Engineer: A tryptophan on one of the target's strands lies at the site this nanobody faces. The target is ribosomal silencing factor RsfS from Acanthopleuribacteraceae, and both chains are numbered sequentially, without antibody conventions.

The target sequence is: MHTEELLQFVISIAEEFKAVDLKTLHITEKCSFTDYFVIMTGTSTTHIQSIAEEITLRCKKAGHRPTDVEGMSKGEWTLIDFGDVVVHIFSAEKREFYNLEEIWKQIEAPDLDRELAVGQQVAER

The starting nanobody is: QVQLQESGGGLVQAGGSLRLSCAASGSVPIPLAVTWYRQAPGKQREWVATMLPGTVLLYASSVEGRFTLSRDNAKNTVYLQMNSLKPEDTAVYYCNLYIGNVNYWGQGTQVTVSS

The two are predicted to dock like this:
């Protein structure tokens, strides 16, 4: 299965199981192994676990075994690593706290320091 | 409330190795989503590698295969093992922690690779 097919398959499963606020980050130009992050919110510990279990199970049946799965038992943040696609399922609180979307924006931004210094009280340099 | 301190920089010959440390202290006992950047004189700051929450490790193409992230939970420290160093790796290396919508930066550590 091509990376784009895996991405769409993961998205479709997540949508079927009512994942909230699904976002895809395309990170290929800067990262040598991973092409996409898929980030979403589950509404409860059980919901996060159910989404993760279904993605893992159905991807395995389609011939895509994840190289790593983390955080399944706690159900606050679960990571499923397929190599070229990495899936993150957060509670709303943990998603805001870690804010991977903003971390990636900062990696991409050419003048990140100036923007943060102007908009924040913390002096970066 | 978080403080970061880089260490482990120095002068090394091309082909050599160094291990950088980013030690976190304060109210965050385990560094989460720690990112290494580097900046050479006259150049823009460049992303090097990121340790995301959990064990996901991301590397810039220019360092992949040569640099390795690891962590020591007991010391709240993330390491950047730099092998097969090249003169173009010469830079000040910074670690960054972005958490709770705040960026925390260390002061940087100089790495100089002589040809």
């Amino acid at each position: 299965m091509h990376t784009e097919e895996l991405l769409q398959f993961v998205i479709s499963i997540a949508e079927e199981f009512k994942a909230v606020d699904l976002k895809t980050l395309h990170i290929t130009e800067k990262c040598s192994f991973t092409d996409y992050f898929v980030i979403m919110t589950g509404t409860s510990t059980t919901h996060i676990q159910s989404i993760a279990e279904e993605i893992t199970l159905r991807c395995k049946k389609a011939g895509h075994r994840p190289t790593d799965v983390e955080g399944m038992s706690k159900g606050e943040w679960t990571l499923i690593d397929f190599g070229d696609v990495v899936v993150h399922i957060f509670s709303a609180e943990k998603r805001e706290f870690y804010n991977l979307e903003e971390i990636w924006k900062q990696i991409e931004a050419p003048d990140l320091d100036r923007e943060l210094a102007v908009g924040q009280q913390v002096a970066e340099r | 409330q978080v403080q970061l301190q880089e260490s482990g920089g120095g002068l090394v010959q091309a082909g050599g190795s160094l291990r950088l440390s980013c030690a976190a202290s304060g109210s965050v006992p385990i560094p989460l989503a720690v990112t290494w950047y580097r900046q050479a004189p006259g150049k823009q700051r460049e992303w090097v590698a990121t340790m995301l929450p959990g064990t996901v490790l991301l590397y810039a193409s220019s360092v992949e295969g040569r640099f390795t992230l690891s962590r020591d939970n007991a010391k709240n420290t993330v390491y950047l093992q730099m092998n097969s160093l090249k003169p173009e790796d010469t830079a000040v290396y910074y670690c960054n922690l972005y958490i709770g919508n705040v960026n925390y930066w260390g002061q940087g550590t100089q790495v100089t690779v002589s040809s």

Analyst: That tryptophan is the target's Trp77. Every structure and binding effect here comes from computation, with nothing measured.

Engineer: Does phenylalanine in place of the binder's Ile99, in CDR3, improve binding?

Analyst: No, the prediction is roughly neutral. Isoleucine touches the target's Phe97 and Tyr98, while the ring keeps only Phe97. Binder Pro29 picks up that tyrosine, which may compensate.

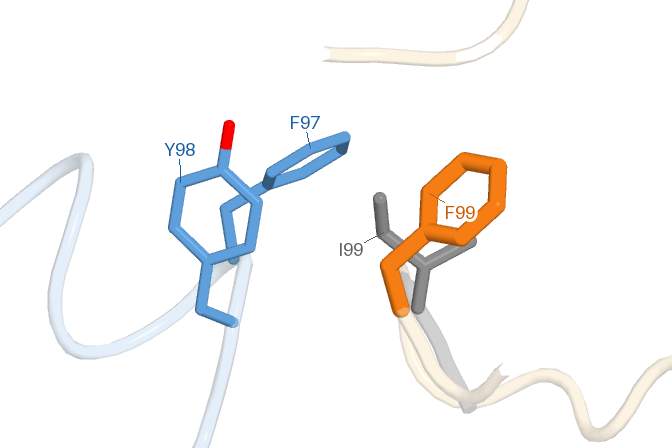
Phenylalanine (orange) in place of Ile99 (gray), with the target's Phe97 and Tyr98 (blue). In every panel, a dashed line is a polar contact in that particular model; the text follows the consensus of the predictions, so the two can differ.

Engineer: Is binding lower or higher with aspartate in place of Thr55, in CDR2, and glycine in place of Asn101, in CDR3?

Analyst: Neither; it is predicted to be essentially the same. Threonine's hydrogen bonds to the target's Asp68 and Glu70 give way to a like charge near Glu70, and glycine drops the bond to target Asn99. The contacts don't explain this tolerance.

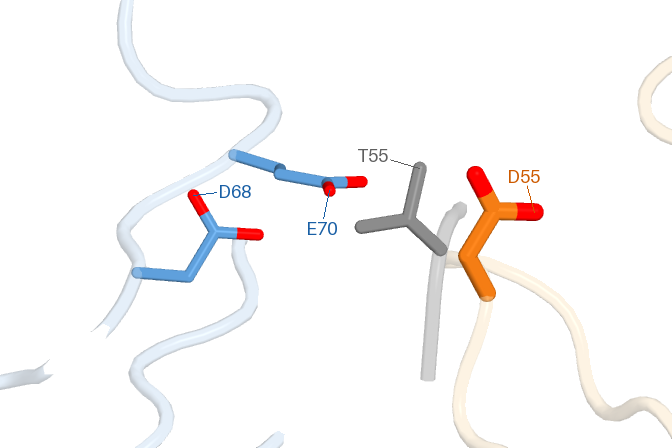
Aspartate in place of Thr55, with the target's Asp68 and Glu70.

Engineer: Which binds more tightly, the parent sequence or a variant with glutamate in place of Pro53, in CDR2?

Analyst: They look equivalent in the model. Proline rests against the target's Trp77, Tyr98 and Leu100; glutamate retains only Trp77. Binder Thr55 also loses its bonds to Glu70, but new contacts with target Cys31 and Asp81 may offset that.

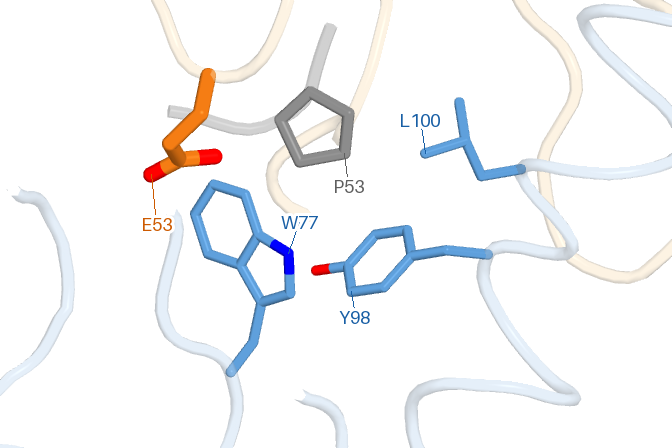
Glutamate in place of Pro53, with the target's Trp77, Tyr98 and Leu100.

Engineer: Does arginine in place of the binder's Tyr98, with glycine in place of Asn101, strengthen the hold?

Analyst: No, predicted binding gets far weaker. The CDR3 tyrosine lies against the target's helical Asn99, Glu102, Ile103 and Gln106, whereas this variant has no reliable placement. The glycine was tolerated earlier, which casts suspicion on losing the ring without isolating it.

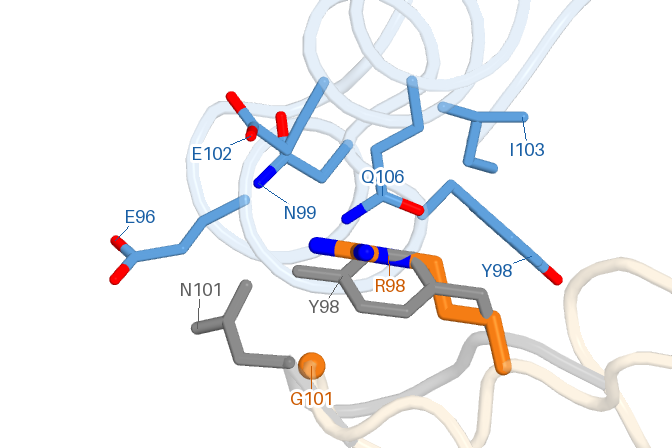
Arginine in place of Tyr98 and glycine in place of Asn101, near the target's Asn99, Glu102, Ile103 and Gln106.

Engineer: Is a variant with glutamine in place of Leu52, in CDR2, predicted to bind more strongly?

Analyst: No, it appears comparable. Glutamine preserves leucine's contact with the target's Phe37 and adds a hydrogen bond to His88, perhaps just repaying the cost of taking an amide out of water.

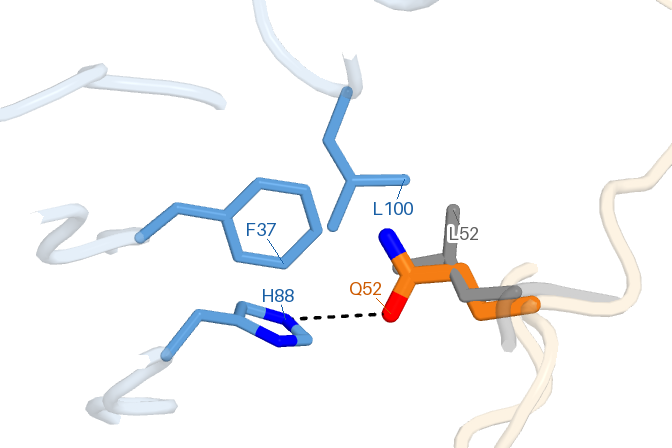
Glutamine in place of Leu52, with the target's Phe37, His88 and Leu100.

Engineer: Should I prioritize glutamine in place of Gly100, in CDR3?

Analyst: Yes, predicted binding rises. The backbone hydrogen bond to the target's Phe97 remains, and now a side chain lies against that residue too. Binder Pro31 gains contact with target Trp77 and Tyr98, including a backbone hydrogen bond to the tyrosine. Together these seem to outweigh losses at binder Pro53 and Thr55. This becomes the parent sequence.

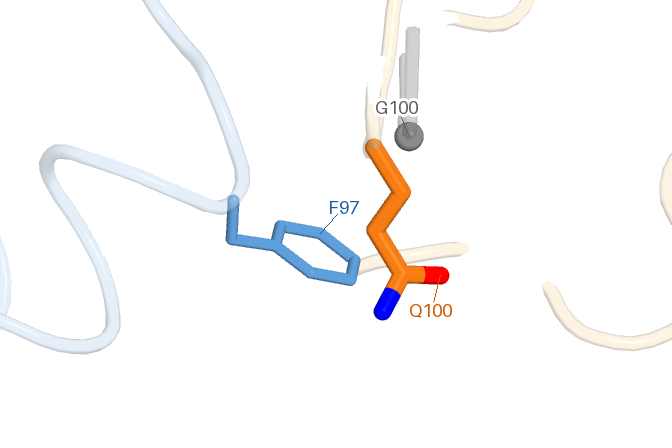
Glutamine in place of Gly100, with the target's Phe97.

Engineer: Does serine in place of Leu58, in CDR2, with histidine in place of the binder's Tyr98, improve binding?

Analyst: No, it makes predicted binding much worse. Leucine covers the target's Cys31 and Phe37, and tyrosine covers the helix around Ile103. With smaller, more polar replacements, the model finds no convincing arrangement. Either change could be responsible.

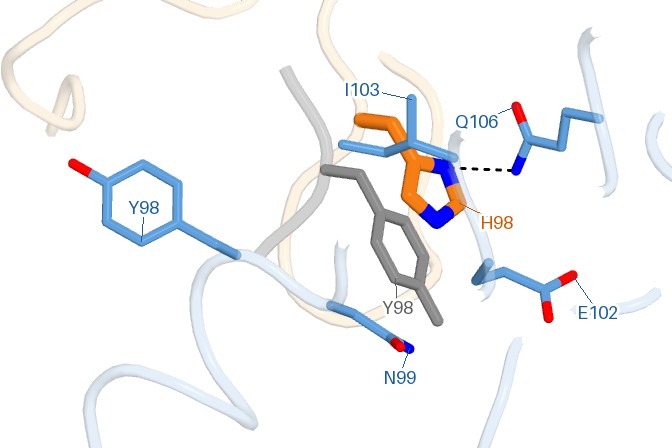
Histidine in place of Tyr98, with the target's Asn99, Glu102, Ile103 and Gln106.

Engineer: Is binding lower or higher with serine in place of both the binder's Val56, in CDR2, and its Tyr98?

Analyst: Much lower, by prediction. Valine sits against the target's Leu79 and Asp81, but serine only grazes that sheet, and the other serine scarcely reaches the helix. Both are probably too small, though their effects can't be separated.

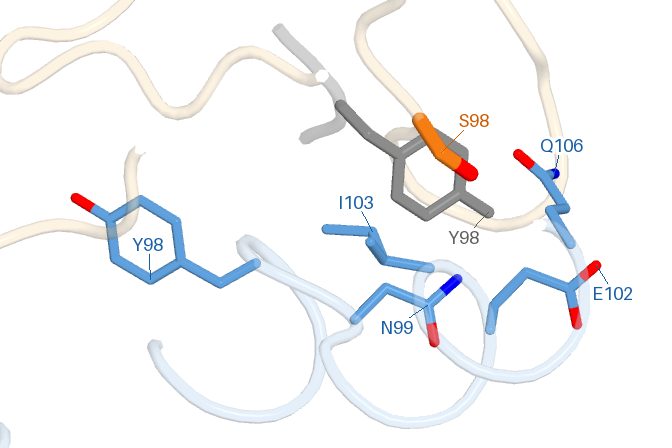
Serine in place of Tyr98, with the target's Asn99, Glu102, Ile103 and Gln106.

Engineer: Compare the parent sequence with a variant carrying glycine in place of Leu52 and serine in place of Tyr59, both in CDR2. Which binds more tightly?

Analyst: The parent sequence is expected to. Serine forms hydrogen bonds with the target's Ser32, which tyrosine only brushes, but glycine gives up Phe37. The binder shifts, and its Pro31 stops resting on target Trp77 and Tyr98. The new bonds apparently cannot replace that packing.

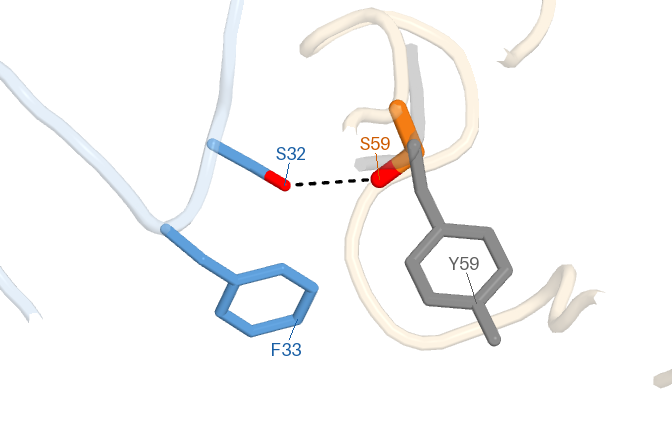
Serine in place of Tyr59, with the target's Ser32 and Phe33.

Engineer: Does phenylalanine in place of Leu52 strengthen the hold?

Analyst: No, modelled binding gets weaker. The ring reaches beyond the target's Phe37 to Leu100 and Ile103, but the binder moves, and its Ile30 and Pro31 lose contacts with target Tyr98. In this sequence, the extra bulk seems to cost contacts elsewhere.

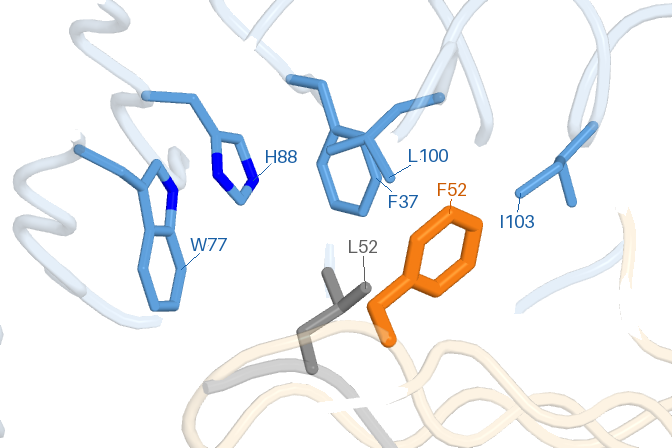
Phenylalanine in place of Leu52, with the target's Phe37, Leu100 and Ile103.

Engineer: Is a variant with serine in place of Thr55 and glycine in place of the binder's Tyr98 predicted to bind more strongly?

Analyst: No, it appears to bind far more weakly. Serine loses threonine's bonds to the target's Asp68, glycine leaves the helix nearly untouched, and the binder shifts. Every variant lacking this tyrosine so far fares badly, though each carries a second change.

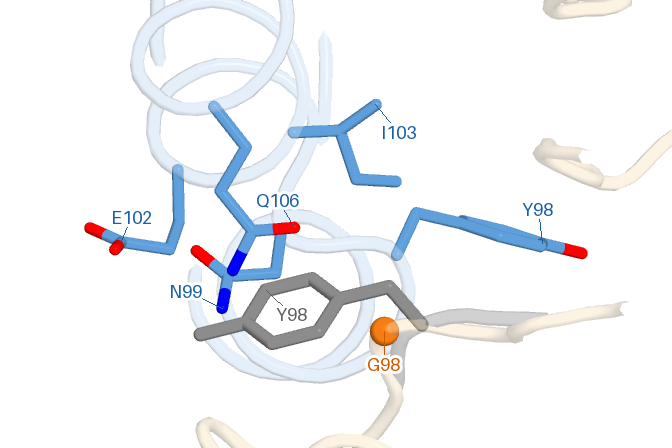
Glycine in place of Tyr98, with the target's Asn99, Glu102, Ile103 and Gln106.

Engineer: Should I prioritize leucine in place of Ala33, in CDR1?

Analyst: Yes, computed binding rises. Alanine makes no lasting contact, whereas leucine reaches the target's Trp77, Tyr98 and Ile103, probably filling a hydrophobic gap between sheet and helix. Binder Tyr59 also gains a backbone bond with target Ser32, although Ile30 loses its bond to target Tyr98. Leucine joins the parent sequence.

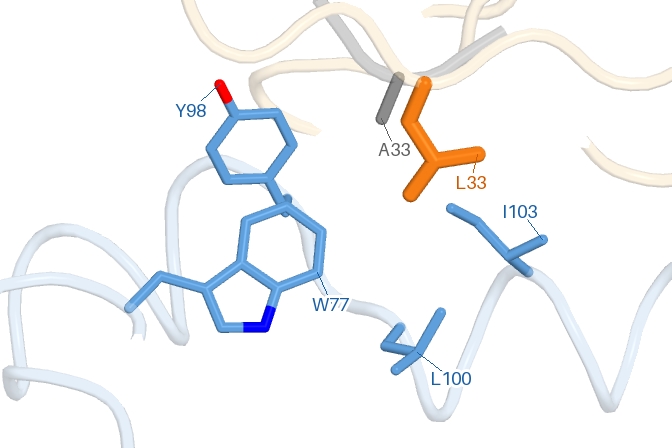
Leucine in place of Ala33, with the target's Trp77, Tyr98, Leu100 and Ile103.

Engineer: Does phenylalanine in place of Val56 improve binding?

Analyst: No, it makes predicted binding far worse. The ring adds the target's Val86 to valine's Leu79 and Asp81, but the binder is displaced. Its Pro31 leaves target Tyr98 and its Leu33 leaves Ile103, which likely outweighs the local gain.

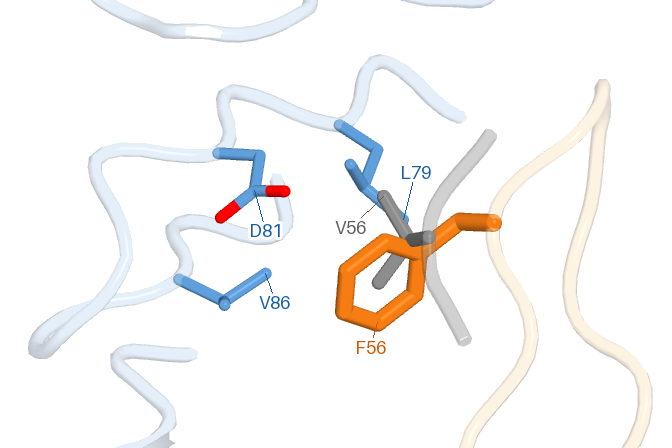
Phenylalanine in place of Val56, with the target's Leu79, Asp81 and Val86.

Engineer: Is binding lower or higher with phenylalanine in place of both Leu52 and Val56?

Analyst: Higher, the model predicts. Phe52 adds the target's His88 and Leu100 to leucine's contacts with Phe37 and Trp77. Phe56 keeps Leu79 and Asp81, adds Phe37 and Val86, and makes a backbone hydrogen bond to Glu70. This time CDR1 stays on target Tyr98. Each ring alone was unfavorable, so they may fit the sheet only as a pair, although lone Phe52 was assessed without Leu33. Both enter the parent sequence.

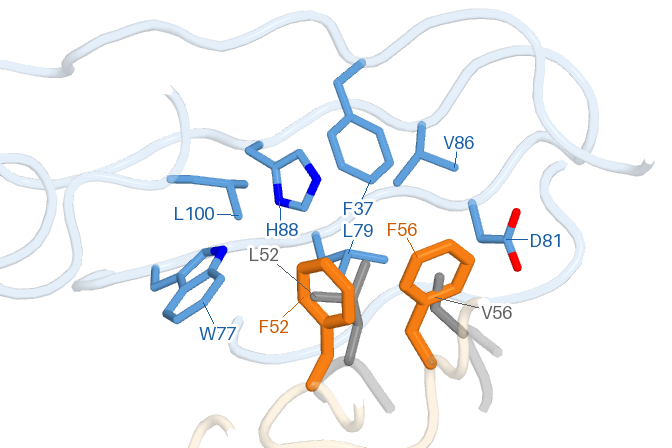
Phenylalanine in place of Leu52 and Val56, with the target's Phe37, Trp77, Leu79, Val86 and His88.

Engineer: Which binds more tightly, the parent sequence or a variant with valine in place of Pro53?

Analyst: The parent sequence does, by prediction. Valine touches the target's Glu70 and Leu79 as well as Trp77, but binder Phe56 loses its bond to Glu70 and Trp105 loses target Leu116. Proline may help shape the loop now that it carries two rings, since glutamate was tolerated here before.

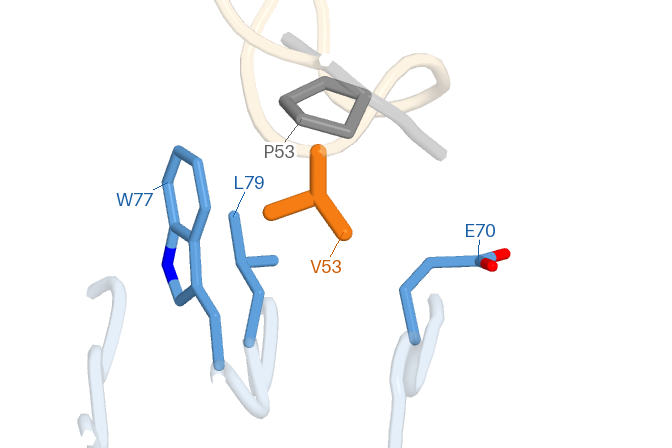
Valine in place of Pro53, with the target's Glu70, Trp77 and Leu79.

Engineer: Does aspartate in place of Gly54, in CDR2, with arginine in place of Phe56, strengthen the hold?

Analyst: No, predicted binding gets much weaker. Arginine trades the ring's broad packing for a salt bridge with the target's Asp81 and a hydrogen bond to Thr34. Glycine only skims Glu70, while aspartate sets a charge against hydrophobic Leu79. Binder Phe52 also loses target Trp77 and His88. Together, the charges seem to disrupt the nonpolar fit.

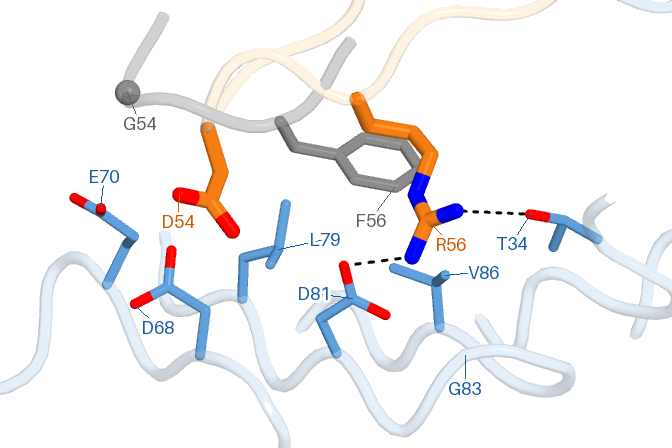
Aspartate in place of Gly54 and arginine in place of Phe56, with the target's Thr34, Glu70, Leu79 and Asp81.

Engineer: Which design comes out best overall?

Analyst: The one carrying Leu33, Phe52, Phe56 and Gln100, which has a confidently modelled interface and is predicted to bind far better than the start.

Its sequence is: QVQLQESGGGLVQAGGSLRLSCAASGSVPIPLLVTWYRQAPGKQREWVATMFPGTFLLYASSVEGRFTLSRDNAKNTVYLQMNSLKPEDTAVYYCNLYIQNVNYWGQGTQVTVSS

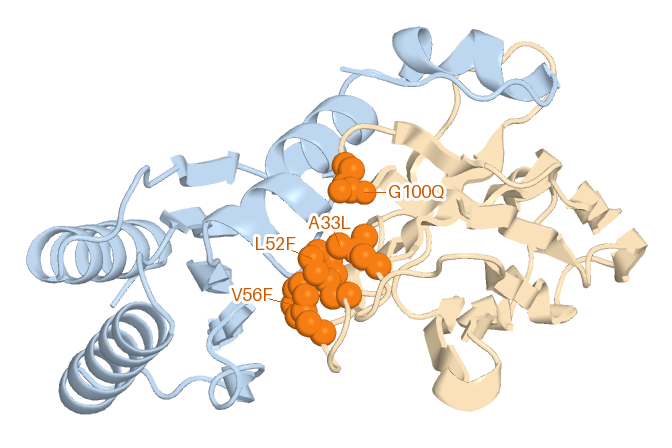
The final complex, target pale blue and binder pale orange, with side chains that differ from the start as orange spheres.

Engineer: So what does this target want from a binder?

Analyst: The predictions favor hydrophobic coverage of both sheet and helix. On the binder, that means leucine at 33 against target Trp77, Tyr98 and Ile103, and paired phenylalanines at 52 and 56 around target Phe37, with Pro53 and Leu58 retained. In CDR3, they favor tyrosine at 98 along the helix and glutamine at 100 against target Phe97. Binder positions 55, 99 and 101 look more forgiving.

They argue against shrinking the main packing residues, trading nonpolar contact for charges, or adding just one of the CDR2 rings. Extra local contacts tend not to pay when they pull the binder's Pro31 off the target's Tyr98.